# An antibody Fv against an EthD domain protein, residue by residue

The starting design is an antibody Fv that sits against a largely helical patch of its target, an EthD domain-containing protein from Actinomycetes.

Target: MSEPNSAKPGVFLVRAEVRDDLRDDFDHWYETDHLPLVIKTLGATSGRRYWSVTNPGVHFAEYEFDDLDSLVEVVGSPRLQPLLDEFDSRWPDGVVRTREILEAAGAGR

Starting design: VH: QVQLQESGPGLVAPSQSLSITCTVSGFSLTDYDVNWVRQPPGKGLEWLGMIDTEGDAGYNSALKSRLSISKDNSKSQVFLKMNSLHTDDTARYYCARQLKRAYDYWGQGTTLTVSS VL: DIVLTQSPASLSASVGETVTITCRASGNVNKYFAWYQQKQGKSPQLLVYSASSLADGVPSRFSGSGSGTQYSLKINSLQPEDFGSYYCQHSIMQPPTFGGGTKLEIK

Co-folded model of the target and the binder:
């Protein structure tokens, strides 16, 4: 029936704008609790975190998957919802986020 | 032949609860996700939630506090429960089979009217 | 959540005309996209999945296209049975959402 786009790696990217007074707690929590939990729960190959230099208070997390279809399958399932709930429960105020699903388009050296 | 059929109470008073059963045939609930969609009279389609093959459910965030979706694989039934009904919940309620991120079969739908 | 903006909300056309319905997503849905037809009083029926693949039994006068955030459903040479409502839907992540619908009426 469907021919999904399964040949290329995928990245789940989460951008968060974090209020200044929450930044240290957010940074620690993300490293020790959340990043490992998301990797395990979604089955990501790896995860990386960044603080934006040019936009203070902006945090990025990227989660790599071997192919786009695997990523879409898991974030299109109920497995994502408990992660969203845990995040929102921990940060009910002061953090605003958006999510992106990216398909690999190429790489440089 | 793949079929889905919804059955529900038809008329319910405000503040009460809704329970709709989706009975499926021609496929196994261990092989396909099932989604719930409603449509108020003269309005568009609104996704309510779904239950996957493993029995885990996901919900429309606006309705999550009032919704519960479950299933019984051996009876080929999926259940939608909604609490604290108001007149805005008046709609036709559908269950639909999901295959590869599309809804390839829909039930006929069952109408719920919420009225005092 | 990804919001789908479907246009036009209503459209009048004559039998034999060609029409196009569009849907814009607030984020990239990468062809995880479907179109449904709903005739008056009936359940929705799948027309297009994966942006451009026709569902079984759908006439070839229907075609879907698009990528990224922009998607279209084209109906060539409208037939009397094509009048009704049309809905787009993305399925790239939970929650899946529908567009607001397009009512296609006979002119």
């Amino acid at each position: 029936m469907s021919e999904p786009n399964s040949a290329k790696p995928g990245v789940f990217l989460v951008r968060a704008e974090v209020r200044d007074d929450l930044r240290d707690d957010f940074d620690h929590w993300y490293e020790t609790d959340h990043l490992p939990l998301v990797i395990k729960t979604l089955g990501a190959t790896s995860g990386r975190r960044y603080w934006s230099v040019t936009n203070p208070g902006v945090h990025f997390a990227e989660y790599e998957f071997d192919d786009l279809d695997s990523l879409v399958e898991v974030v299109g399932s109920p497995r994502l919802q408990p992660l969203l709930d845990e995040f929102d429960s921990r940060w009910p105020d002061g953090v605003v986020r958006t999510r992106e699903i990216l398909e690999a388009a190429g790489a440089g050296r | 032949q793949v079929q889905l059929q919804e059955s529900g109470p038809g008329l319910v008073a405000p503040s009460q609860s809704l329970s709709i059963t989706c009975t499926v045939s021609g496929f196994s609930l261990t092989d396909y996700d099932v989604n719930w969609v409603r449509q108020p009279p003269g309005k568009g389609l609104e996704w309510l939630g779904m239950i996957d093959t493993e029995g885990d459910a996901g919900y429309n965030s606006a309705l999550k506090s009032r919704l519960s979706i479950s299933k019984d694989n051996s009876k080929s039934q999926v259940f939608l429960k909604m609490n604290s009904l108001h007149t805005d919940d008046t709609a036709r309620y559908y269950c639909a089979r999901q295959l590869k991120r599309a809804y390839d079969y829909w039930g006929q739908g069952t109408t719920l009217t919420v009225s005092s | 959540d990804i919001v789908l903006t479907q246009s036009p909300a209503s459209l009048s056309a004559s039998v034999g005309e060609t029409v196009t319905i569009t849907c814009r997503a607030s984020g990239n849905v990468n062809k995880y996209f479907a179109w449904y037809q709903q005739k008056q009083g009936k359940s929705p029926q799948l027309l297009v999945y994966s942006a451009s693949s026709l569902a079984d039994g759908v006439p070839s006068r229907f075609s879907g296209s698009g990528s990224g955030t922009q998607y279209s459903l084209k109906i060539n040479s409208l037939q009397p049975e094509d009048f009704g409502s049309y809905y787009c839907q993305h399925s790239i992540m939970q929650p899946p959402t529908f567009g607001g619908g397009t009512k296609l009426e006979i002119k």

Every structure and binding outcome here is a computed prediction, with no measured affinity behind it. Residues are numbered sequentially along each chain, not by an antibody scheme, and binder residues are marked VH or VL.

In CDR-H2, VH Met50, Asp52 and Asp56 gather around target Pro78. VH Arg101, in CDR-H3, lies against target Val72 and forms a salt bridge with target Glu73, while the framework residue VH Lys64 pairs with target Asp85.

In CDR-L1, VL Tyr32 covers target Leu68 and Val72 and hydrogen-bonds to target Asp69. In CDR-L3, VL Ile92 meets target Val72, and VL Met93 reaches target Ile101 on a strand. VL Gln94 makes a backbone-to-backbone hydrogen bond with target Val75, and it rests on target Gly76 while bonding to that residue's backbone.

Each trial alters the running best, initially this design, and is compared with it.

## The heavy chain near target Pro78

Trial 1 puts arginine in place of both VH Gly58 and VH Lys100, and predicted affinity falls. The glycine only grazes target Pro78, and the lysine has no stable contact with the target. The variant cannot be placed reliably on the target, so its contacts are unknown. A long, charged side chain may be hard to accommodate where glycine was, but either change could be responsible.

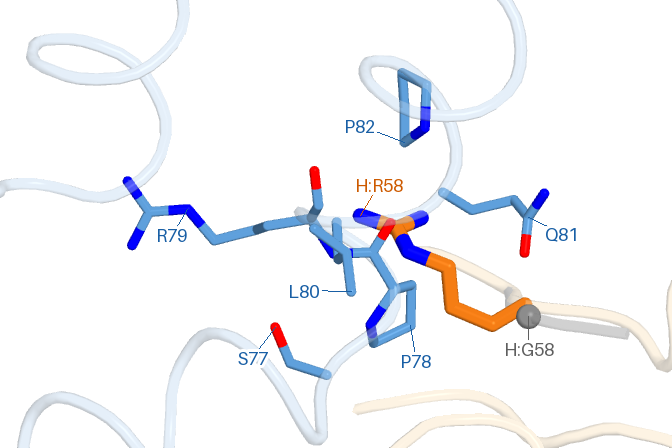
Arginine in place of VH Gly58, overlaid on the earlier pose near target Pro78 and Gln81, with the old residue gray, the new one orange and the target blue. These views use one predicted model apiece and draw its polar contacts as dashes; the text counts only contacts that most of the models share.

## Around target Val72

Trial 2, valine in place of VL Ser91, is predicted to be neutral. The serine makes only glancing contact with target Val72. Valine is a little larger and nonpolar, but the modelled complex is too uncertain to show whether it gets any closer. The change is not kept.

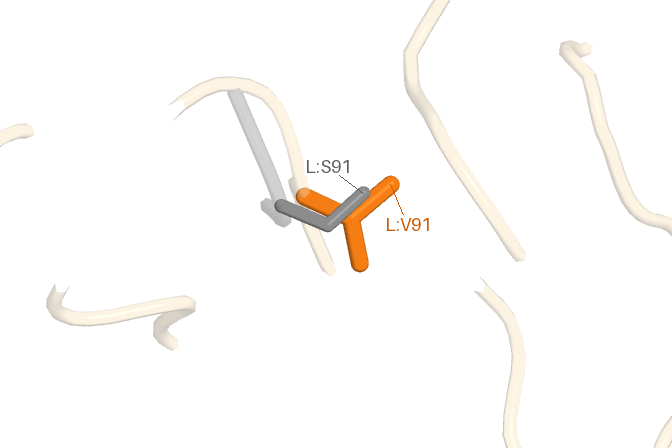
Valine in place of VL Ser91, with no target residue near enough to be drawn.

Trial 3 tries tyrosine in place of the same VL Ser91 and is predicted to weaken binding. Again there is no dependable pose to show what replaces the light touch on target Val72. Since valine is tolerated, one reasonable inference is that this position has room for a small side chain but not an aromatic ring.

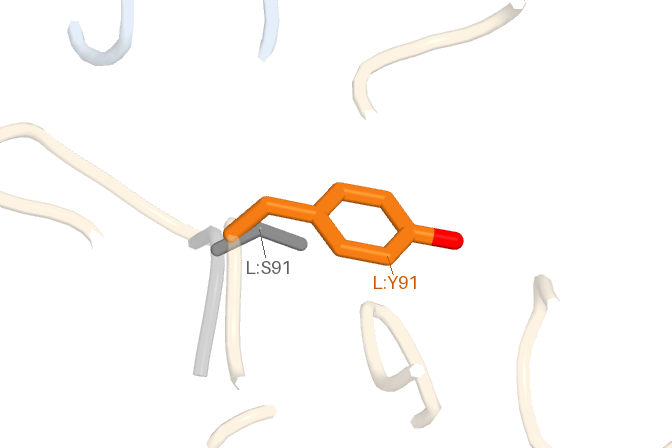
Tyrosine in place of VL Ser91, with no target residue within drawing range.

With arginine in place of VL Lys31 and glutamate in place of VL Ile92, trial 4 is predicted to destabilize the complex. The lysine has no lasting target partner, and arginine preserves its charge. The isoleucine lies against target Val72, a nonpolar neighbor that could not compensate a carboxylate for lost water. That makes glutamate the likelier cause, though the changes come together and their new contacts are unresolved.

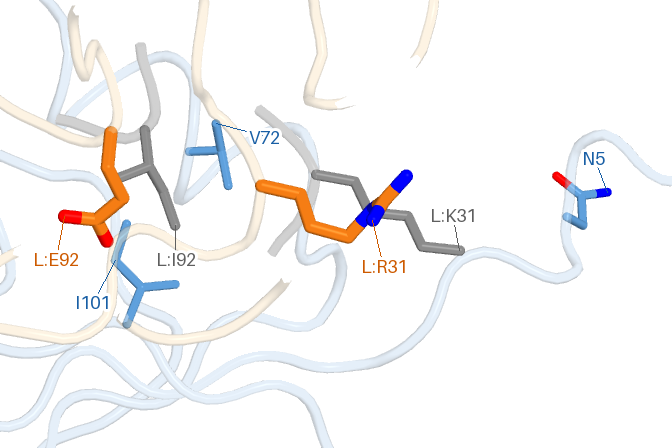
Glutamate in place of VL Ile92 and arginine in place of VL Lys31, with target Asn5, Val72 and Ile101.

## CDR-H3 and the light-chain loops

In trial 5, isoleucine in place of VH Leu99 leaves predicted affinity about where it was. Neither residue holds a steady contact with the target, so moving the branch point of this side chain seems to matter little. The starting design remains the running best.

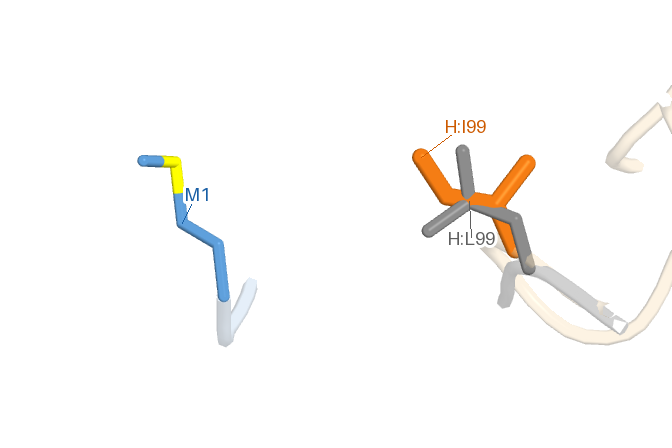
Isoleucine in place of VH Leu99, with target Met1.

Trial 6 combines isoleucine in place of VH Leu99 with glutamate in place of VL Ile92, and the pair is predicted to be deleterious. No trustworthy pose emerges, but the comparison is informative. The VH change is neutral alone, and both variants carrying this glutamate fare worse. The likely cost is trading a hydrophobic contact with target Val72 for a negative charge, on a helix that already carries target Asp69 and Glu73.

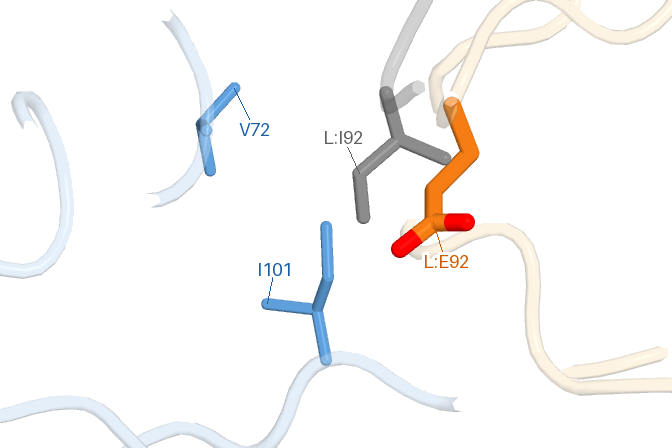
Glutamate in place of VL Ile92, beside target Val72 and Ile101.

Trial 7 brings tryptophan in place of VH Asp104 and methionine in place of VL Asn30, with a neutral predicted effect. VH position 104 has no steady target contact before or after. The asparagine only brushes target Leu68 and Glu103, whereas methionine settles against that leucine.

The pose also shifts. VH Arg101 gains hydrogen bonds to the backbone of target Val72 and Glu73, and VH Lys64 presses against target Asp85. Meanwhile VL Tyr32 loses its hold on target Leu68 and Asp69, and VL Gln94 loses its hydrogen bond to target Gly76. Gains and losses appear to cancel, and neither change is carried forward.

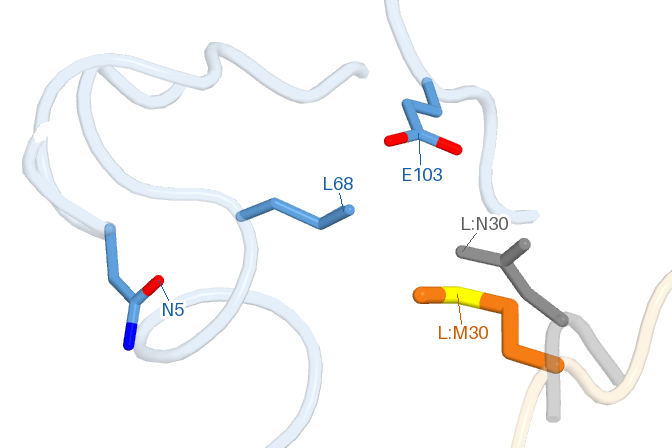
Methionine in place of VL Asn30, with target Asn5, Leu68 and Glu103.

Trial 8, with serine in place of VH Ala102 and isoleucine in place of VL Gln94, is predicted to strengthen binding. Neither alanine nor serine engages the target consistently. The isoleucine keeps the backbone bond to target Val75, which needs no particular side chain. It gives up glutamine's hydrogen bond to target Gly76 but still rests there, and it now reaches target Leu80. As the pose shifts, VH Tyr59 gains a backbone hydrogen bond to target Gln81.

The nonpolar pairing of isoleucine and leucine is a plausible source of the gain, although the serine could contribute indirectly. Both changes enter the running best.

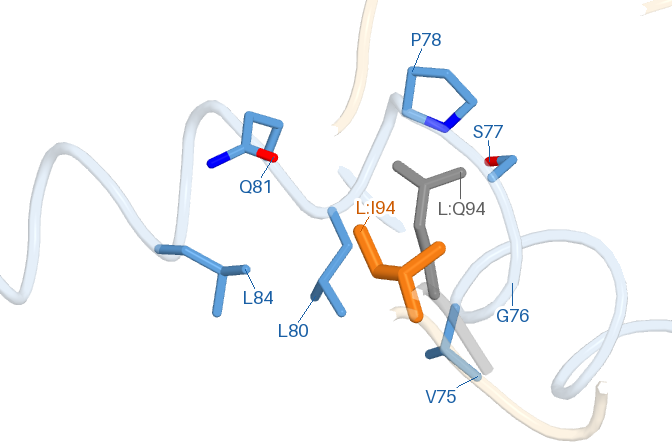
Isoleucine in place of VL Gln94, among target Val75, Gly76, Leu80 and Gln81.

In trial 9, histidine in place of VL Met93 is predicted to diminish binding. In the running best, this methionine stretches between target Val75 and the strand residues Arg99, Glu100 and Ile101. Histidine's placement is uncertain, but a rigid, polar ring probably follows that surface less well than a flexible, nonpolar chain. Methionine stays.

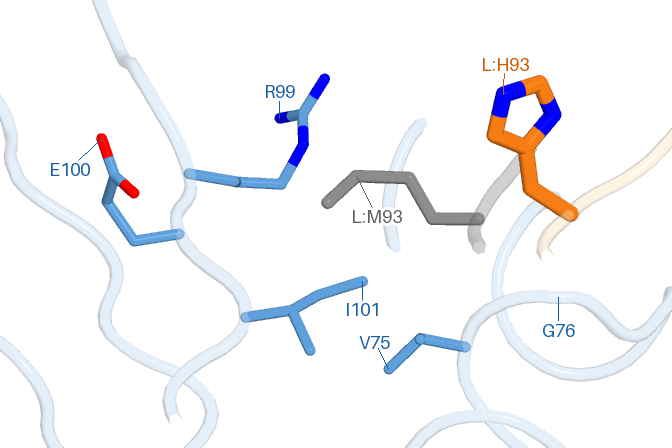
Histidine in place of VL Met93, with target Val75, Arg99, Glu100 and Ile101.

## CDR-H2 and VH Arg101

Trial 10 introduces arginine in place of VH Asp52 and glutamate in place of VH Asp56, and predicted affinity falls. Both aspartates sit against target Pro78. Each replacement is longer and one reverses the charge, so crowding or electrostatics could be at work. Without a credible model of the new complex, the contacts cannot decide between them.

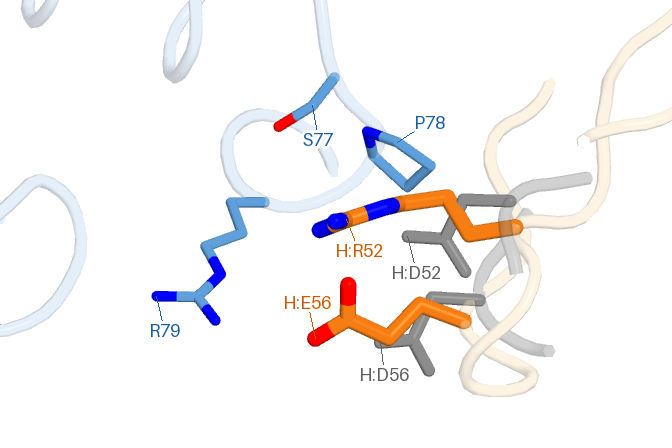
Arginine in place of VH Asp52 and glutamate in place of VH Asp56, with target Ser77, Pro78 and Arg79.

Glutamate in place of VH Asp52 and leucine in place of VH Arg101 make up trial 11, which is predicted to weaken binding sharply. The aspartate touches target Pro78, while the arginine lies along target Val72 and Gly76 and pairs with target Glu73. The variant's binding geometry is unclear, but leucine cannot form that salt bridge in any pose. This trial alone does not separate the two changes.

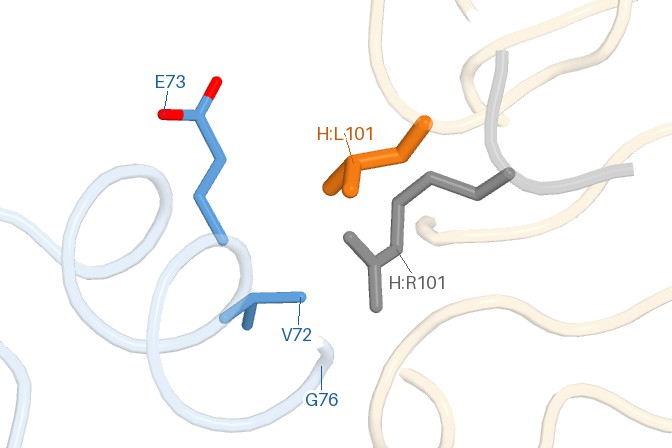
Leucine in place of VH Arg101, with target Val72, Glu73 and Gly76.

Trial 12 uses phenylalanine in place of VH Gly58 and serine in place of VH Arg101, and is predicted to be strongly deleterious. The glycine only skims target Pro78 and Gln81. Serine has neither arginine's reach toward target Val72 nor its charge for target Glu73. With no reliable pose, and the arginine removed at the same time, the effect of phenylalanine remains unknown.

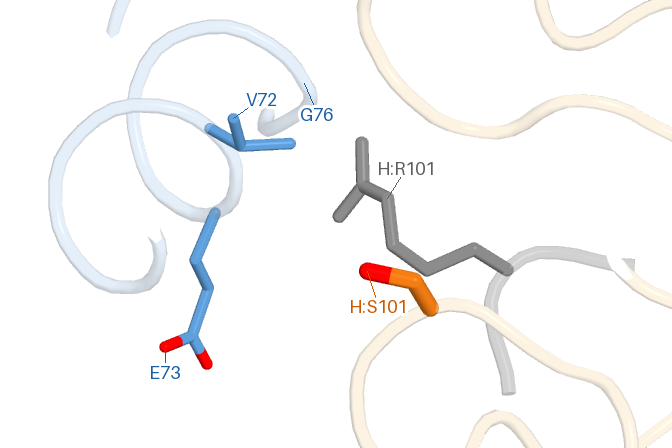
Serine in place of VH Arg101, with target Val72, Glu73 and Gly76.

In trial 13, leucine in place of VH Arg101, on its own, is predicted to destabilize the complex severely. This change is therefore enough for a large loss like that of trial 11. The new contacts cannot be assigned, but a hydrophobic side chain alone seems a poor substitute here. Arginine offers both a long stem to lie on target Val72 and a charged tip for target Glu73. The running best is still the design from trial 8.

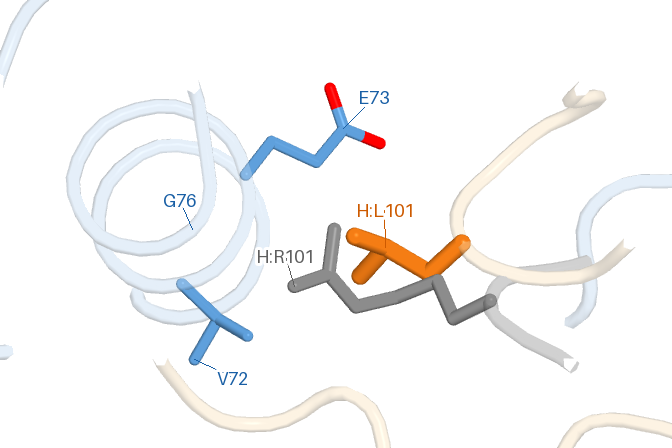
Leucine in place of VH Arg101 as a single change, beside target Val72, Glu73 and Gly76.

## CDR-L1 and CDR-H2

Trial 14 puts glycine in place of VH Asp56 and lysine in place of VL Asn30, and is predicted to boost binding. Glycine retains only a trace of the aspartate's contact with target Pro78. Lysine lies against target Leu68, as the asparagine does in the running best, and adds a salt bridge to target Glu103. Elsewhere, VL Ile92 loses its packing against target Val72, and VL Met93 draws away from target Val75.

The salt bridge is an attractive explanation, since methionine at this position reaches the same leucine without a net gain in trial 7. Neither trial isolates the position, however, and glycine may help by removing a charge or relaxing its loop. Both changes are kept.

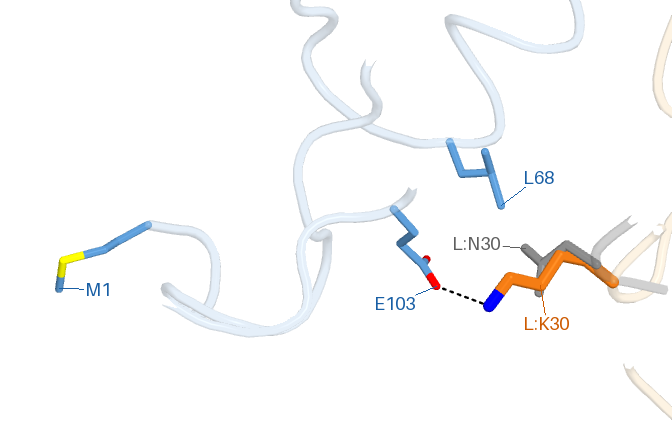
Lysine in place of VL Asn30, with target Met1, Leu68 and Glu103.

With leucine in place of VH Gly58 in trial 15, predicted affinity rises steeply. Where glycine hardly reaches target Pro78, leucine fits against target Gly76, Ser77, Pro78 and Gln81. Nearby, VL Met93 picks up contact with target Arg99, and VL Ile94 trades target Gly76 and Ser77 for renewed contact with Leu80. VH Arg101 loses a hydrogen bond to the backbone of target Gly76.

This single change owns the gain, probably because it fills an empty space with nonpolar surface. Arginine and phenylalanine were tried here only alongside other changes, so those losses never showed that the position must stay small. The leucine is kept.

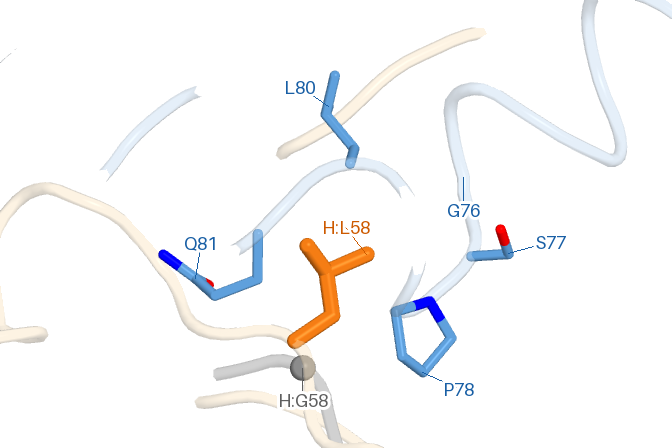
Leucine in place of VH Gly58, with target Gly76, Ser77, Pro78 and Gln81.

## The whole interface

The best design overall comes from trial 15 and is predicted to bind far more strongly than the start. It carries VH Gly56, Leu58 and Ser102, together with VL Lys30 and Ile94, and its interface is modelled with confidence.

Final design: VH: QVQLQESGPGLVAPSQSLSITCTVSGFSLTDYDVNWVRQPPGKGLEWLGMIDTEGGALYNSALKSRLSISKDNSKSQVFLKMNSLHTDDTARYYCARQLKRSYDYWGQGTTLTVSS VL: DIVLTQSPASLSASVGETVTITCRASGNVKKYFAWYQQKQGKSPQLLVYSASSLADGVPSRFSGSGSGTQYSLKINSLQPEDFGSYYCQHSIMIPPTFGGGTKLEIK

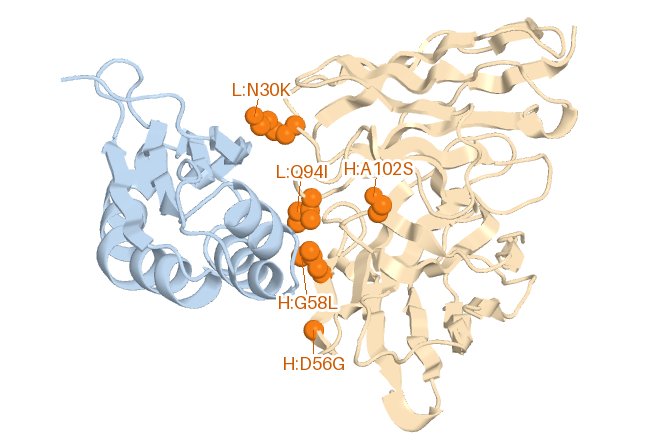
The final complex, with the target pale blue, the binder pale orange and the side chains that differ from the start as orange spheres.

The predictions favor nonpolar cover for the target's stretch from Gly76 to Gln81. Leucine at VH 58 has the clearest support, with VH Met50 and Asp52 beside it on target Pro78 and isoleucine at VL 94 on target Leu80. They also favor a flexible methionine at VL 93 against target Arg99 and Ile101. VL Tyr32, never varied, covers target Leu68 and Val72.

Around that core, the favored design meets the target's acidic residues with long, positive side chains: VL Lys30 at target Glu103 and VH Lys64 at target Asp85. Arginine is strongly preferred at VH 101, although in the final model it keeps its contact with target Val72 without the earlier salt bridge, so charge pairing may be only part of its value.

The predictions argue against replacing that arginine with leucine, and probably serine, and against tyrosine at VL 91, histidine at VL 93 and, by inference, glutamate at VL 92. Longer charged residues at VH 52 and 56 also look unpromising, though they were tried only in combinations.